Scientist: The target is the FCP1 homology domain of TIM50, a subunit of the mitochondrial inner membrane import translocase, from Gibberella zeae.

Its sequence is: TFERPYTLCLSLDDLLIHSEWTREHGWRIAKRPGVDYFIRYLSQYYELVLFTTTPYATGEPVMRKLDPFRLILWPLYREATKFEDGEIVKDLSYLNRDLSKVIIIDTKAKHVRNQPDNAIILDPWKGDKDDKNLVNLIPFLEYI

The starting 64-residue minibinder is: SLERTARQVFRILLKIRRPSGRPEQAAADEAELRRIMRRIEALGYAGPADYNPDDDDDNNDFLN

Predicted structure:
Amino acid sequence: TFERPYTLCLSLDDLLIHSEWTREHGWRIAKRPGVDYFIRYLSQYYELVLFTTTPYATGEPVMRKLDPFRLILWPLYREATKFEDGEIVKDLSYLNRDLSKVIIIDTKAKHVRNQPDNAIILDPWKGDKDDKNLVNLIPFLEYI
Amino acid sequence: SLERTARQVFRILLKIRRPSGRPEQAAADEAELRRIMRRIEALGYAGPADYNPDDDDDNNDFLN
């Protein structure tokens, strides 16, 4: 079968979804505009990995609904992160991959401080329904 | 802004693709960055032609 030469790691909170608690409706989770297309399209060209600071118990139900066809094959939750110097770190050496072919997209540079040269840092998405910044990444990710 | 984000992304991708950077490639790399940015501006949604933002469910309470 076709092998995907690059690994793309994705955070969850404020990258693919945004959650807020409201007094009137309780917890609400919104999908970022274009997220379904982003996952579906890039799964054809990248090995997709979820690398999130969300705990498994909270994140796994979200991912069952967000990615029902399991296009993000390797979900890594809080339990796969390291704790160094008082901070959570998403350590890419855990992936057991050639790091020259790994990209991580995150919103917090502290979490990717062990391999900052592999990280694309975006502003957190806070529910703006007119956001285009996720789909705007696709042409760059196609360039590799 | 789009320009700042684009340059950050492109720098990371170039480092992966060509880790030992070569000066003769600099003009070609800049041209490619500008081509990608023009593509994003021209499409309005920055996706492939089959992306339709009206098909997204952006008011989804699917986990409560």
């Amino acid at each position: 079968t076709f092998e995907r030469p690059y690994t793309l790691c994705l955070s969850l909170d404020d990258l693919l979804i945004h959650s807020e608690w409201t007094r009137e409706h309780g917890w609400r989770i919104a999908k970022r505009p274009g997220v379904d297309y982003f996952i579906r399209y890039l799964s054809q060209y990248y090995e997709l990995v979820l690398f999130t600071t969300t705990p498994y118990a909270t994140g796994e139900p979200v991912m069952r609904k967000l990615d029902p066809f399991r296009l993000i094959l390797w979900p890594l939750y809080r339990e796969a992160t390291k704790f160094e110097d008082g901070e959570i770190v998403k350590d890419l050496s855990y992936l057991n991959r050639d790091l020259s072919k790994v990209i991580i997209i995150d919103t917090k540079a502290k979490h990717v401080r062990n391999q900052p040269d592999n990280a694309i840092i975006l502003d957190p998405w806070k529910g703006d329904k007119d956001d285009k910044n996720l789909v705007n990444l696709i042409p760059f990710l196609e360039y590799i | 802004s789009l320009e700042r984000t684009a340059r950050q992304v492109f720098r990371i991708l170039l480092k992966i693709r060509r880790p030992s950077g070569r000066p003769e490639q600099a003009a070609a790399d800049e041209a490619e960055l500008r081509r990608i940015m023009r593509r994003i501006e021209a499409l309005g949604y920055a996706g492939p032609a089959d992306y339709n933002p009206d098909d997204d469910d952006d008011n989804n309470d699917f986990l409560n």

Where does it sit?

Colleague: Two binder helices cover a largely hydrophobic patch around target Phe140 and Tyr143. A long, acidic tail then runs past target Tyr37 to the strand spanning Trp27 to Lys31. All structures and binding effects here are computed, not measured.

Scientist: What does Ile36Lys + Leu63Trp do, in the second helix and tail?

Colleague: It is predicted to be neutral, so the start remains the running best. Lys36 keeps target Tyr143 but loses Phe140, which binder Met37 and Tyr45 now touch. Trp63 retains only Ile29 of leucine's target partners. Gains and losses may cancel.

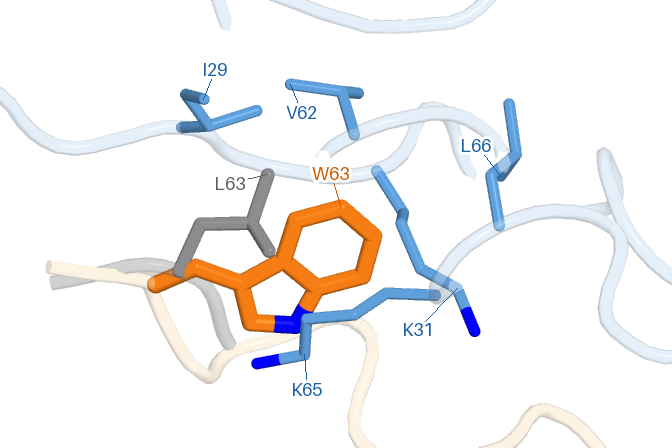
Leu63Trp near target Ile29 and Lys65, with the old side chain gray, the new one orange and target residues blue. Only one of the repeated predictions is pictured each time, with dashes for its possible hydrogen bonds; the description keeps to bonds found in a majority of the models.

Scientist: And Asn59Asp + Asp61Ser in the tail?

Colleague: Affinity is expected to stay about level, and neither edit is kept. Position 59 hardly engages the target either way. Position 61 trades a salt bridge to target Arg28 for a backbone hydrogen bond with Lys31.

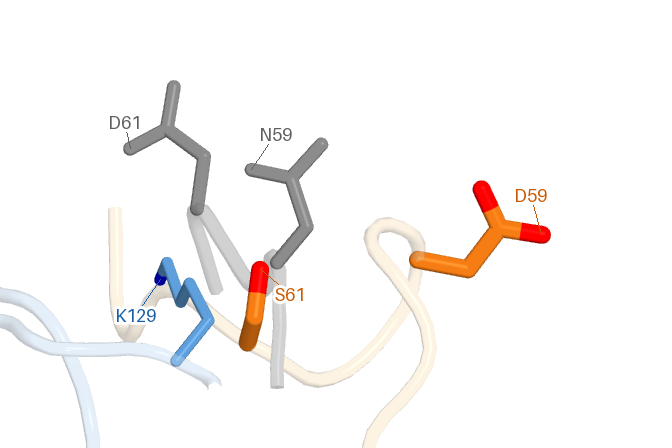
Asn59Asp + Asp61Ser, shown with target Lys129.

Scientist: What about Val9Ala + Phe62Val, in the first helix and tail?

Colleague: That is a predicted gain, and becomes the running best. Ala9 still touches target Ile120 and Phe140. Binder Val62 keeps target Ile29 and Lys65, exchanging Lys31 for the target's own Val62, while binder Arg11 gains a salt bridge to target Asp117. Smaller side chains may settle more easily, though neither edit can be credited alone.

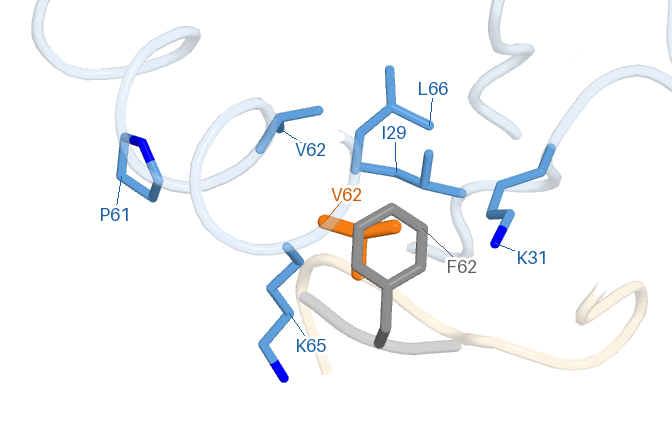
Phe62Val beside target Ile29, Val62 and Lys65.

Scientist: From there, how does Glu32Met + Asp61Ala fare?

Colleague: It is predicted to impair binding and is dropped. Glu32, in the second helix, hydrogen-bonds to target Tyr143, and binder Asp61 pairs with target Arg28. Both carboxylates disappear, but the variant's placement is too uncertain to show what matters.

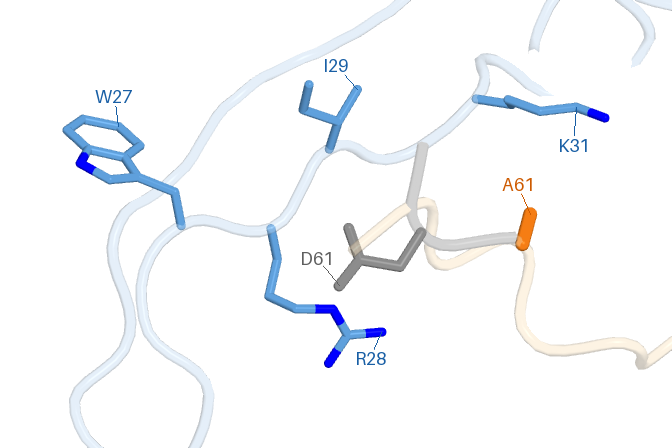
Asp61Ala laid onto the earlier pose, near target Arg28 and Lys31.

Scientist: Suppose the pair is Ala9Val + Asp61Ala?

Colleague: This is expected to reduce affinity. It restores bulk against target Ile120 and Phe140 and removes the charge facing Arg28. No reliable arrangement emerges, so the new contacts are unknown.

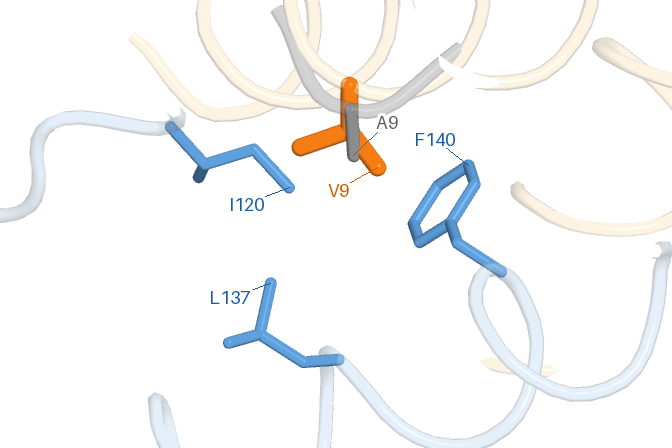
Ala9Val with target Ile120, Leu137 and Phe140.

Scientist: What of Ala6Leu + Leu13Phe, both in the first helix?

Colleague: A large predicted loss. In the running best, both positions touch target Phe140, and position 13 also meets Tyr143 and Ile144. Larger side chains may crowd this face, although there is no trustworthy pose to confirm it.

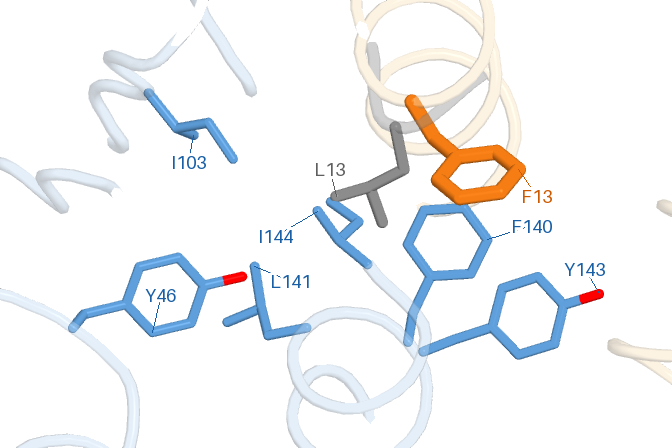
Leu13Phe among target Phe140, Tyr143 and Ile144.

Scientist: And Ala6Val + Glu32Leu, one in each helix?

Colleague: The pair is predicted to be deleterious. Valine suits helices less than alanine, and leucine cannot make glutamate's hydrogen bond to target Tyr143. Either might contribute, but the binder's position is unresolved.

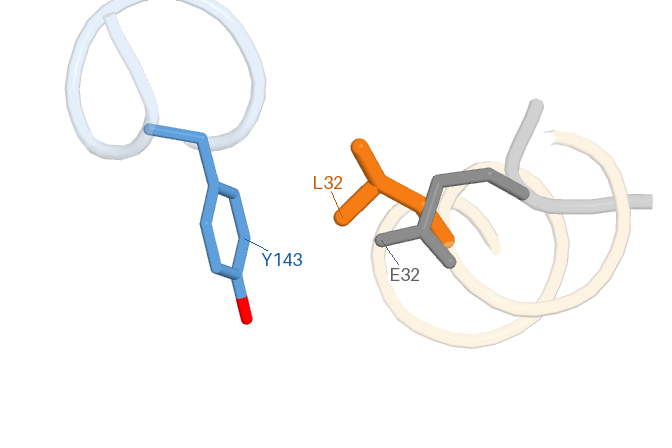
Glu32Leu beside target Tyr143.

Scientist: What happens with Leu2Phe + Ala9Gly in the first helix?

Colleague: Affinity is expected to fall sharply. Binder Leu2 rests against target Asn136, and binder Ala9 against target Ile120 and Phe140. Glycine removes a packing methyl and may loosen the helix, though the variant cannot be placed reliably.

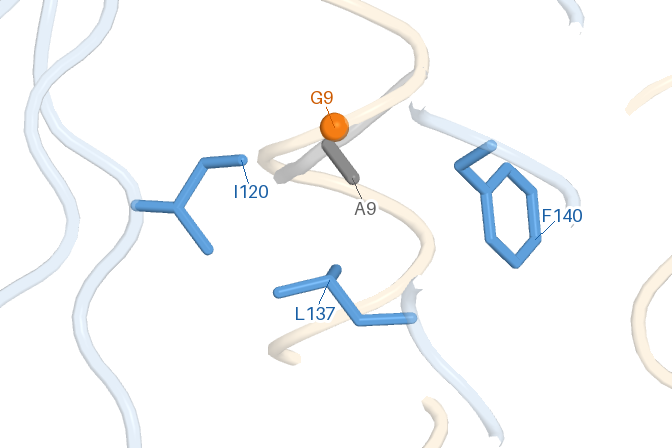
Ala9Gly with target Ile120, Leu137 and Phe140.

Scientist: How about Ala9Pro + Tyr45Phe?

Colleague: It is predicted to impair binding severely, with no dependable pose. Tyr45, early in the tail, only grazes target Lys132 and Asn136. Proline disrupting the first helix seems the likelier cause, but the edits are not separated.

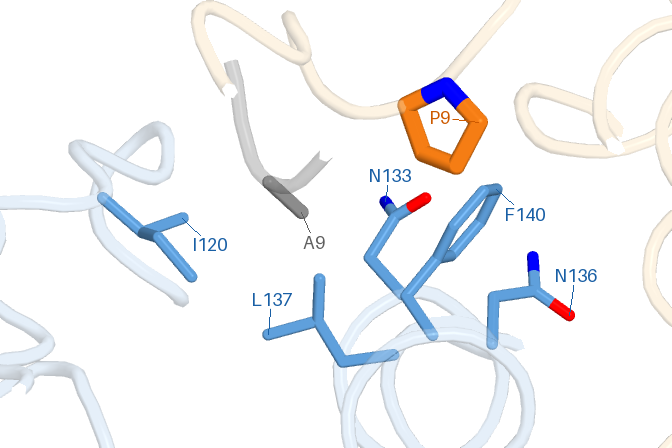
Ala9Pro laid onto the earlier pose, near target Ile120 and Phe140.

Scientist: And Pro19Ala + Val62Tyr, in the first helix and tail?

Colleague: A large predicted gain makes this the running best. Ala19 brushes target Ser100, where proline has no lasting contact. Tyr62 leaves target Val62 and Lys65 to lie along Arg28, Ile29 and Ala30, hydrogen-bonding to Lys129. A ring with a polar tip may suit that strand, and alanine may steady the helix; their shares are unknown.

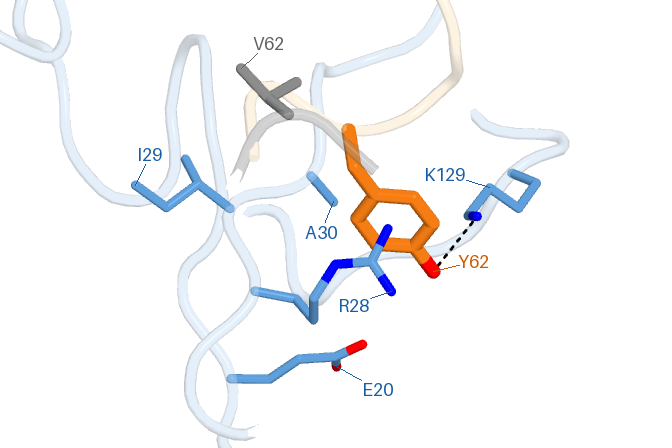
Val62Tyr with target Arg28, Ile29, Ala30 and Lys129.

Scientist: What follows from Ala6Met + Leu33Val in the helices?

Colleague: Little change is predicted, and the running best stands. Position 6 only skims target Phe140 with either side chain. Position 33 shifts from target Tyr143 to Phe140, perhaps an even exchange of hydrophobic contacts.

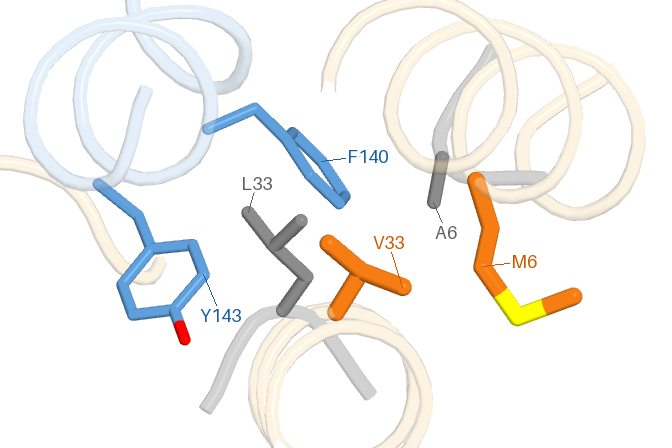
Ala6Met + Leu33Val near target Phe140 and Tyr143.

Scientist: What about Ala46Ile + Pro48Arg in the tail?

Colleague: They are predicted to be neutral and are not kept. Position 46 bonds to target Asn136 through its backbone either way. Arg48 keeps proline's packing on target Tyr37 and Ile138, adding hydrogen bonds to Tyr37 and Tyr41 and a salt bridge to Glu142. The contacts alone don't explain the unchanged outcome.

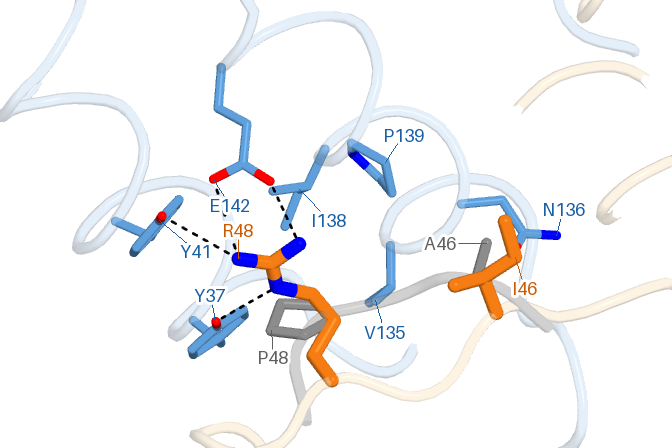
Ala46Ile + Pro48Arg with target Tyr37, Tyr41, Asn136 and Glu142.

Scientist: How does Lys15Val + Asp61Ala compare?

Colleague: It is expected to enhance affinity and becomes the running best. Position 15, in the first helix, trades a salt bridge with target Asp117 for packing against Ser100. Ala61 loses a salt bridge to target Lys129 but keeps the backbone bond to Lys31. Those charge pairs appear dispensable here. Since Asp61Ala also appears in two predicted losses, its partner edit or the surrounding design probably matters.

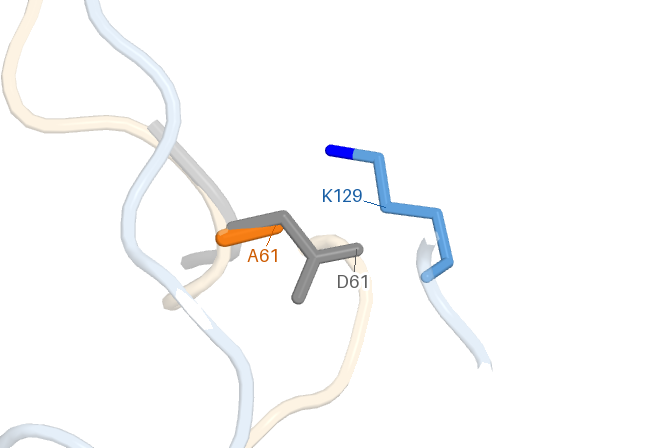
Asp61Ala beside target Lys129.

Scientist: And Ile36Leu + Leu63His?

Colleague: That variant is predicted to be deleterious. Leu36 preserves contact with target Pro139 and Phe140. His63, however, moves to target His25, abandoning leucine's backbone bond to Ile29 and its packing against Ile29, Lys31, Lys65 and Leu66. Binder Asn60 loses hydrogen bonds too, suggesting a dislodged tail.

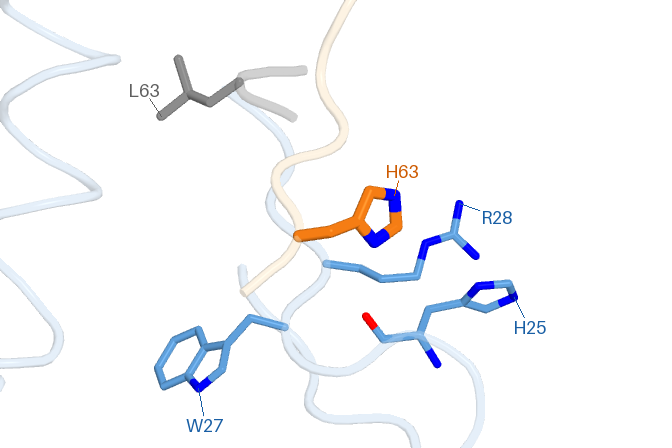
Leu63His with target His25, Trp27 and Arg28.

Scientist: What does Leu13Val + Asp50Arg do?

Colleague: It is expected to reduce affinity. The shorter Val13 keeps target Tyr143 but touches Phe140 instead of Ile144. In the tail, Arg50 loses aspartate's hydrogen bond to target Tyr37 and scarcely meets the ring. Either change could be responsible.

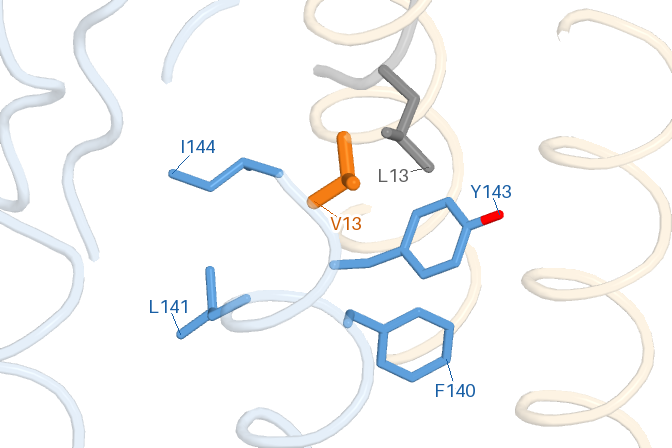
Leu13Val among target Phe140, Tyr143 and Ile144.

Scientist: How about Arg18Lys + Glu32Met in the helices?

Colleague: The predicted effect is neutral, so neither is carried forward. Position 18 has no stable target contact either way, and Met32 lies against target Tyr143 as glutamate does. Charge at position 32 seems unnecessary in this design.

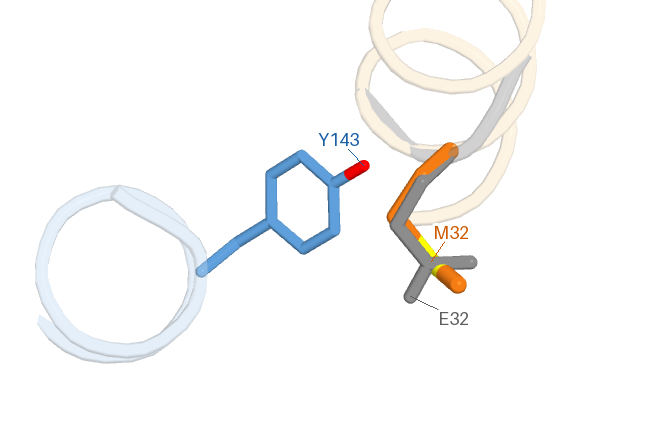
Glu32Met beside target Tyr143.

Scientist: And Asp29Ala + Pro48Leu, in the second helix and tail?

Colleague: A large loss is predicted. Ala29 cannot make aspartate's hydrogen bond to target Tyr143. Leu48 keeps target Ile138 and gains Pro139, but leaves Tyr37 and Tyr41. Arginine's earlier tolerance suggests that reaching those rings matters more than having proline, though Asp29Ala could equally explain the loss.

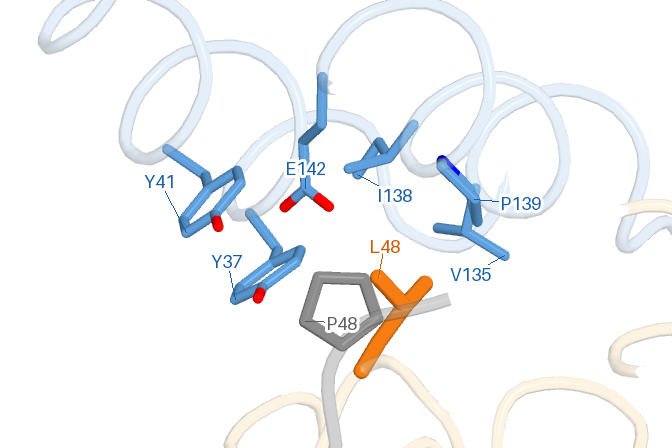
Pro48Leu with target Tyr37, Tyr41, Ile138 and Pro139.

Scientist: Which design comes out best overall?

Colleague: The one carrying Val9Ala + Lys15Val + Pro19Ala + Asp61Ala + Phe62Tyr. It is predicted to bind far better than the start, with a confidently modelled interface.

Its sequence is: SLERTARQAFRILLVIRRASGRPEQAAADEAELRRIMRRIEALGYAGPADYNPDDDDDNNAYLN

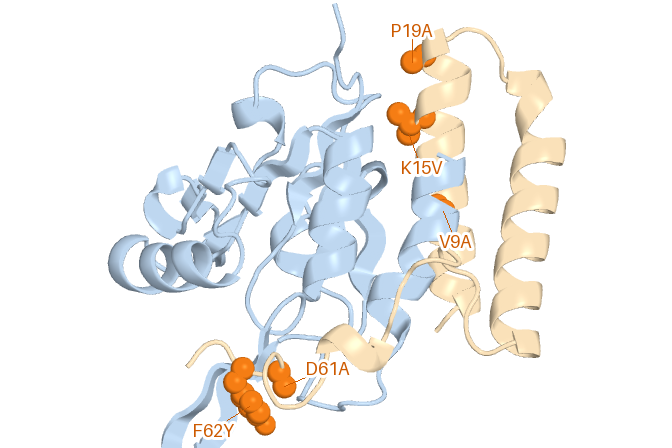
The final complex, with the target pale blue, the binder pale orange and side chains that differ from the start as orange spheres.

Scientist: So what does this target want from a binder?

Colleague: The predictions favor aliphatic side chains, binder Ile12, Leu13, Leu33, Ile36 and Ile40, over the patch around target Phe140, Tyr143 and Ile144, with helix-friendly alanine at binder positions 9 and 19. They also favor engaging the target's tyrosines, through hydrogen bonds from binder Asp29 and Asp50 and packing from position 48. Along the target strand, they prefer backbone hydrogen bonds, with a polar-tipped aromatic, tyrosine, at binder position 62 and leucine at 63.

They disfavor variants with glycine or proline at binder position 9, phenylalanine or valine at 13, or histidine at 63, and those that give up the tyrosine contacts at 29, 48 and 50. Extra salt bridges bring no assured predicted gain. Because the edits come in pairs, each single-position preference remains an inference.